The target is a DUF4174 domain-containing protein from Roseimaritima.

Target sequence: MSDPNAFQPVLVIVDGAPALWRLSEPVEGSQSDGGALALAVFSDAERANQYGQSELGAGRFRIETPDPQVTVRVLAACVQQGVAVAVLNPTGTTAGRAFDLKAILRRVREQLRAGEPLQF

Starting binder: NILKEFPLDPGGIGFARLELEDGEVVIRFYLRVKKNVLEFEDKIPASSPNLKEKIDKHIKNQEKIFRIIMN

None of these binders has been made or tested; every structure and binding outcome is a computed prediction.

The K34L, M70Q, N71Q mutant is predicted to bind far more weakly than the starting design, our first incumbent. In the incumbent, binder K34 and M70 both rest against target R113, which also hydrogen-bonds to the M70 backbone, while binder N71 grazes target R109. The mutant cannot be placed reliably on the target. Disturbing both partners of R113 may be the cause, but no single substitution can be blamed.

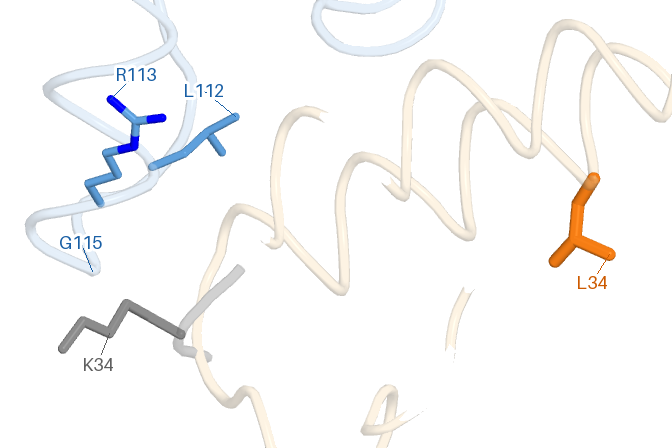
K34L overlaid on the earlier pose near target L112, R113 and G115, with the old side chain gray, the new one orange and target residues blue. Dashes in these pictures mark polar contacts in a single prediction; the discussion ignores those that don't recur across predictions.

The I68V, N71D mutant is a keeper, predicted to bind better, and becomes the incumbent. In the binder's helix, the shorter V68 does what isoleucine did, packing against target A76, V79 and Q80 and hydrogen-bonding through its backbone to R109. Binder D71 still only brushes R109. Its negative charge may suit that arginine, but the unchanged contacts do not explain the gain.

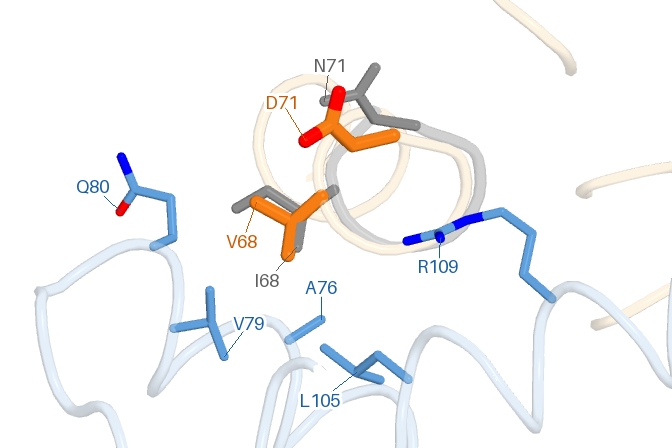
I68V and N71D with target A76, V79, Q80, L105 and R109.

Computed for N36M with Q62L: much weaker binding. Binder N36, on strand 4, lies against target L112 and hydrogen-bonds to the E116 backbone, while binder Q62, in the helix, hydrogen-bonds to target R73. Neither new hydrophobic side chain can supply such a bond, and no dependable pose emerges. Either loss could be responsible.

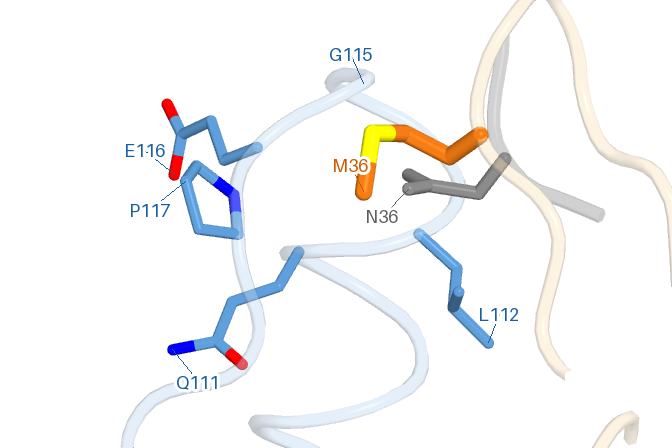
N36M near target L112, G115 and E116.

Looking at L38V with Q62S, the predicted binding verdict is strongly unfavorable. On binder strand 4, L38 spans target Q69 and L112, whereas valine reaches only L112. Serine at binder position 62 loses the bond to target R73. Binder N36 also trades its contacts with L112 and E116 for a bond to the R113 backbone, and binder I65 picks up target A76. Both new side chains may simply be too short.

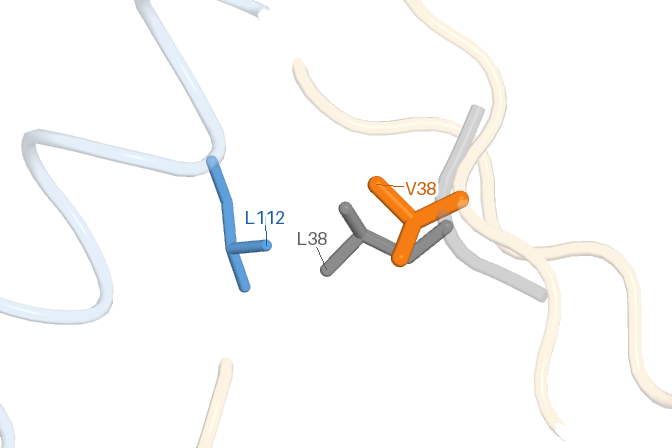
L38V beside target L112, with the old binder overlaid on the new pose.

The F29Y, L38V, E39L mutant is expected to bind far more weakly than the incumbent. Binder F29, on strand 3, hardly meets target R73, and binder E39 bonds to target Q69 through its backbone, which leucine could in principle also do. Yet the mutant finds no trustworthy pose. The recurrence of L38V casts suspicion on the shortened side chain without proving the case.

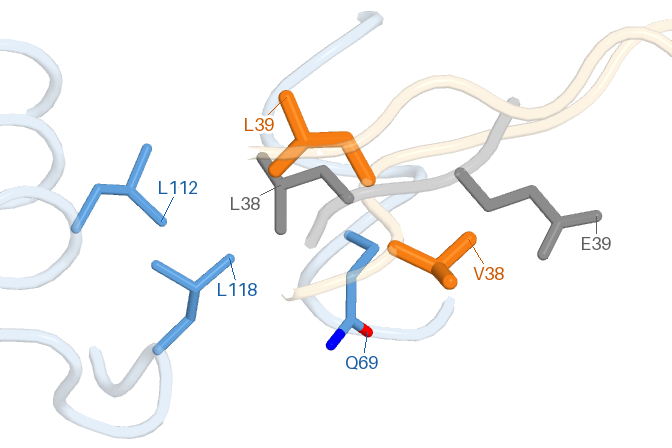
L38V and E39L near target Q69, L112 and L118.

The K34Q, K64E mutant is one to drop, with weaker predicted binding. Q34, in a binder loop, keeps the contact with target R113 and adds G115. In the binder's helix, however, K64 lay against target Q80, which the shorter, oppositely charged glutamate scarcely reaches. That loss plausibly outweighs the added loop contact.

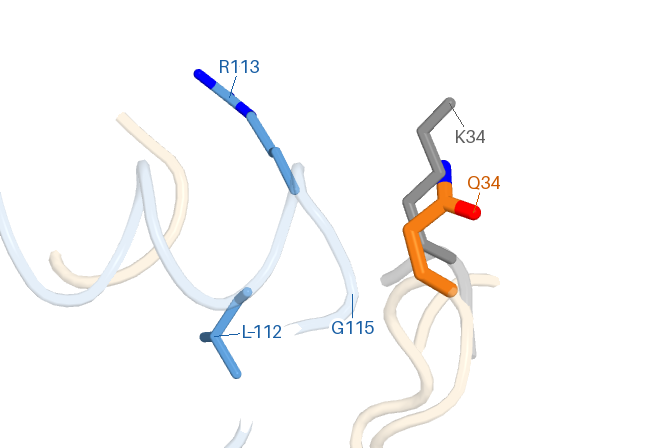
K34Q with target L112, R113 and G115.

Computed for K34F, I69Q and D71E: a large loss of binding. Binder I69 packs against V72 and A76 on a target helix, and its backbone bonds to R109. The mutant, which has no credible pose, offers this hydrophobic patch a polar amide, a likely mismatch. The new ring at binder position 34, by target R113, and the longer acid at 71, by R109, may also contribute.

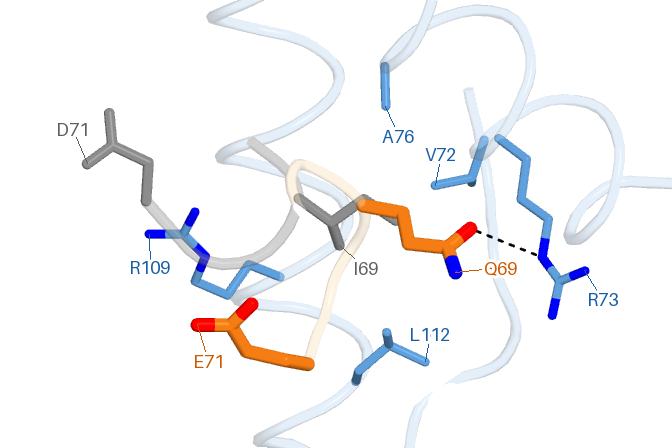
I69Q and D71E near target V72, R73, A76, R109 and L112.

For Q62E, I65L and I69N, the predicted verdict is heavily unfavorable. These substitutions alter the face of the binder's helix, where Q62 bonds to target R73, I65 lies on R73 and A77, and I69 covers V72 and A76. No reliable complex results. Glutamate could in principle pair with R73, so the second polar replacement of I69 is the more natural suspect, although leucine's different branching may matter too.

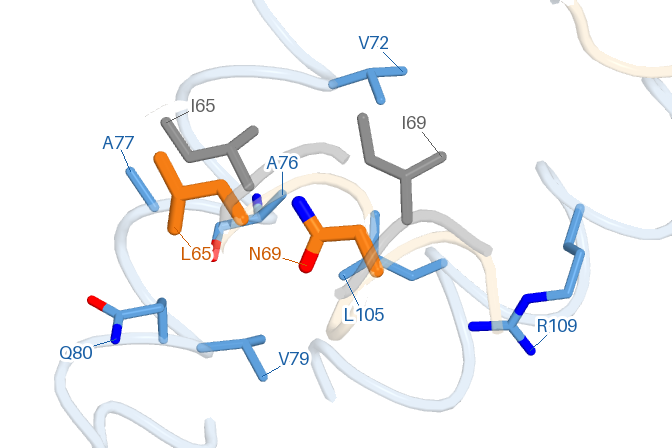
I69N and I65L overlaid on the earlier pose near target V72, A76, A77 and R109.

The K34G, K35P, N36M mutant is predicted to bind more strongly, and it takes over as incumbent. Binder G34 gives up most of the contact with target R113, but P35 packs against both R113 and G115, where lysine met only G115. Binder M36 forfeits the bond to the E116 backbone and lies on target L112 and G115. Elsewhere, binder V33 loses its packing on R113, and V68 its backbone bond to R109.

Glycine followed by proline may favor a turn that fits this surface. Since N36M is tolerated here, Q62L looks the likelier culprit in their earlier pairing, though the neighboring loop now differs.

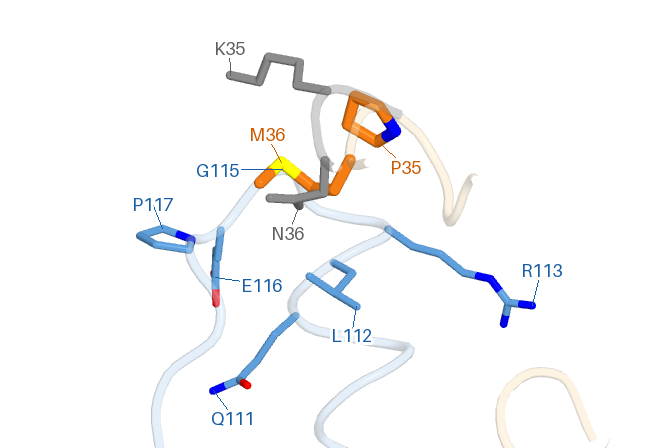
N36M and K35P with target L112, R113, G115 and E116.

The F29I, D71Q mutant is a drop, predicted to bind far worse. Binder F29 has no persistent target contact and D71 only skims target R109, so the contacts say little about why the mutant lacks a dependable pose. The aromatic ring may support the binder's own fold, or the negative charge may help near the arginine.

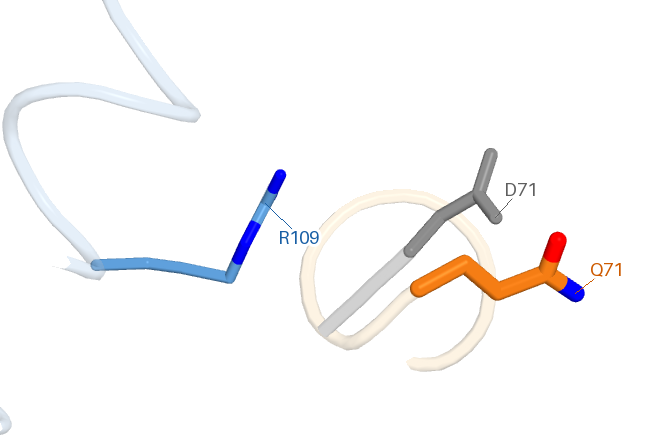
D71Q overlaid on the earlier pose beside target R109.

Computed for D42S with K64M: much weaker binding. D42, on binder strand 4, forms a salt bridge with target R73, which the small, neutral serine barely reaches. Binder M64 retains little of lysine's contact with target Q80, and binder F40 slips off target Q69. Losing the charge pair is a likely cause, but this is also the second unfavorable mutant to replace K64.

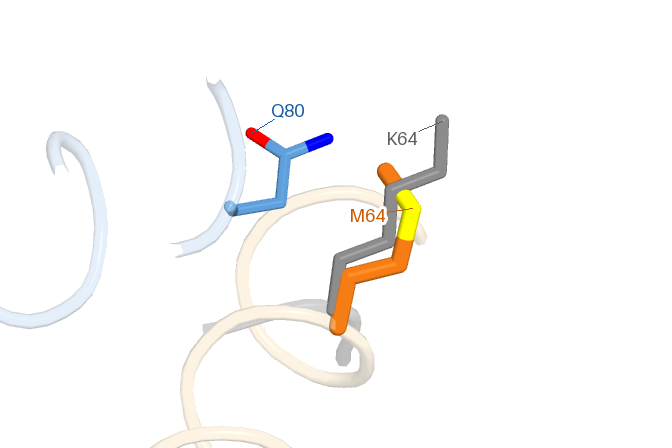
K64M beside target Q80.

Looking at V68P with D71A, the modelled verdict is strongly unfavorable. Binder V68 sits against target A76, V79 and Q80, and the mutant has no convincing pose. Proline lacks a backbone amide hydrogen and tends to distort helices, so it could unsettle this part of the interface. Alanine also removes the binder's acid near target R109.

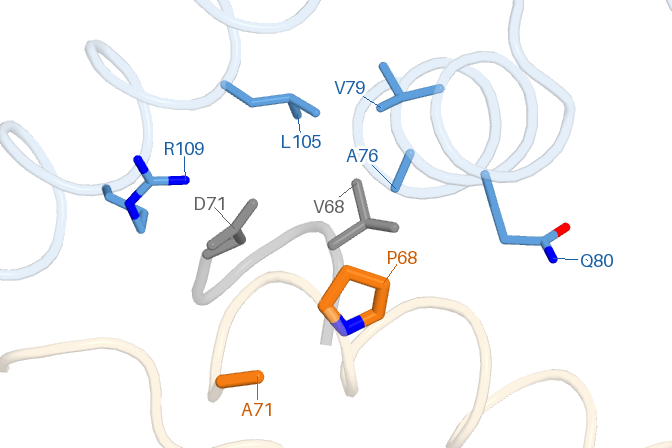
V68P and D71A overlaid on the earlier pose near target A76, V79, Q80 and R109.

The E39H, V68W mutant is expected to bind far less tightly than the incumbent. It too cannot be positioned with confidence. Binder E39 holds target Q69 through its backbone, so that substitution has no obvious direct cost. Tryptophan is probably too bulky for the spot against target A76, V79 and Q80, which accommodates valine or isoleucine.

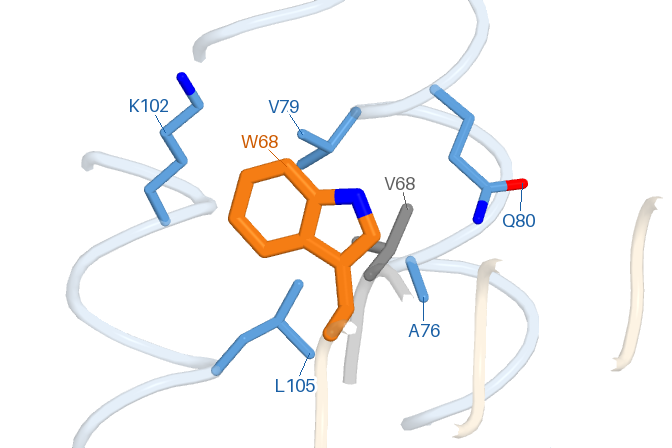
V68W near target A76, V79, Q80 and L105.

The L38W, M70W mutant is another to drop, with weaker predicted binding. Binder W38 adds target V72 and L118 to leucine's partners, Q69 and L112. Binder W70 packs against target R109, L112 and R113, where methionine by now only grazes the arginines, and binder V68 regains its backbone bond to R109. However, binder P35 loses R113, and M36 loses L112 and G115. The large rings seem to displace the loop, so broader local contact need not mean a better fit.

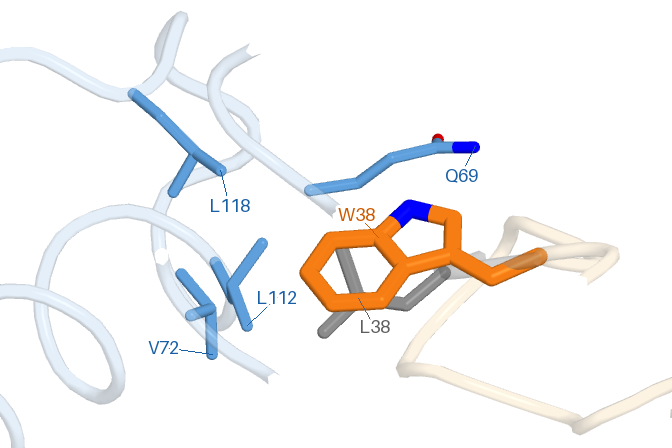
L38W with target Q69, V72, L112 and L118.

Computed for P10D with F40Y: tighter binding, making this mutant the incumbent. Binder P10, in a loop, had no lasting target contact, whereas D10 forms a salt bridge and a backbone hydrogen bond with target R113. On binder strand 4, Y40 keeps the ring packing on target Q69 and R73 and adds a hydrogen bond to the Q69 backbone, which its hydroxyl allows. Binder M70 settles against target R109, while binder E41 loses a backbone bond to R73. Both substitutions add well-matched polar contacts, so either could drive the gain.

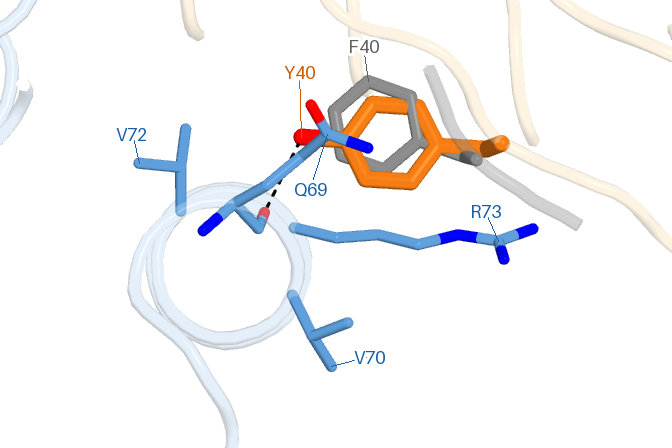
F40Y with target Q69, V70, V72 and R73.

For P35K with Y40F, the predicted verdict is unfavorable, and the incumbent stays. Both substitutions restore starting residues. Binder K35 only brushes target G115, where proline packed against R113 and G115. Binder F40 still lies on target Q69 and R73 but cannot bond to the Q69 backbone. This suggests that the proline, the hydroxyl or both are useful.

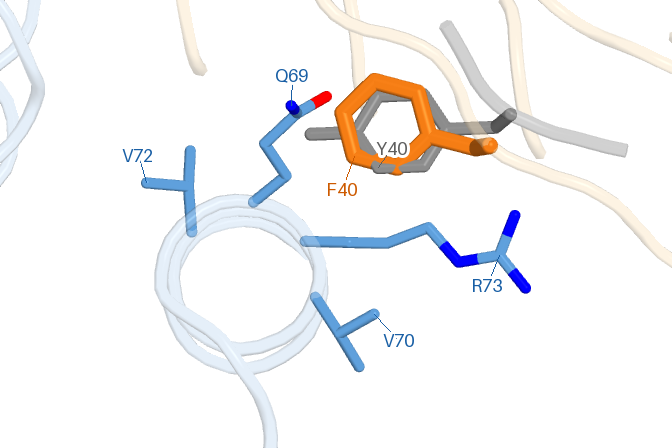
Y40F with target Q69, V70, V72 and R73.

The best design overall carries P10D, K34G, K35P, N36M, F40Y, I68V and N71D. It has a confidently modelled interface and is predicted to bind far better than the starting design.

Final binder: NILKEFPLDDGGIGFARLELEDGEVVIRFYLRVGPMVLEYEDKIPASSPNLKEKIDKHIKNQEKIFRVIMD

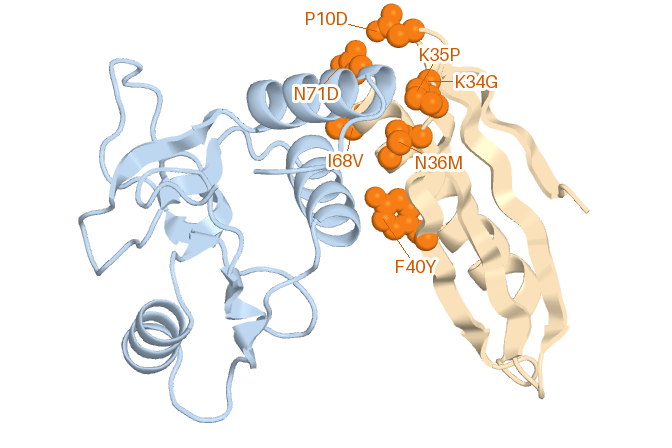
The whole final complex, with the target pale blue, the binder pale orange and side chains that differ from the start as orange spheres.

The predictions favor a binder that combines close, moderately sized packing with polar partners for the target's arginines, although substitutions made in groups leave each position's share uncertain. Target R73 is served by an acid at binder position 42 and a hydrogen-bonding glutamine at 62, and target R113 by an acid at 10. Along the target helix from Q69 to Q80, the favored binder residues are leucine at 38, tyrosine at 40, lysine at 64 and branched hydrophobic side chains at 65, 68 and 69. Around target L112, R113 and G115, they are V33 followed by glycine, proline and methionine, while binder M70 rests on target R109.

The predictions argue against polar residues at binder position 69, proline or tryptophan at 68, shortening L38, pairing tryptophans at 38 and 70, and removing the partners of target R73.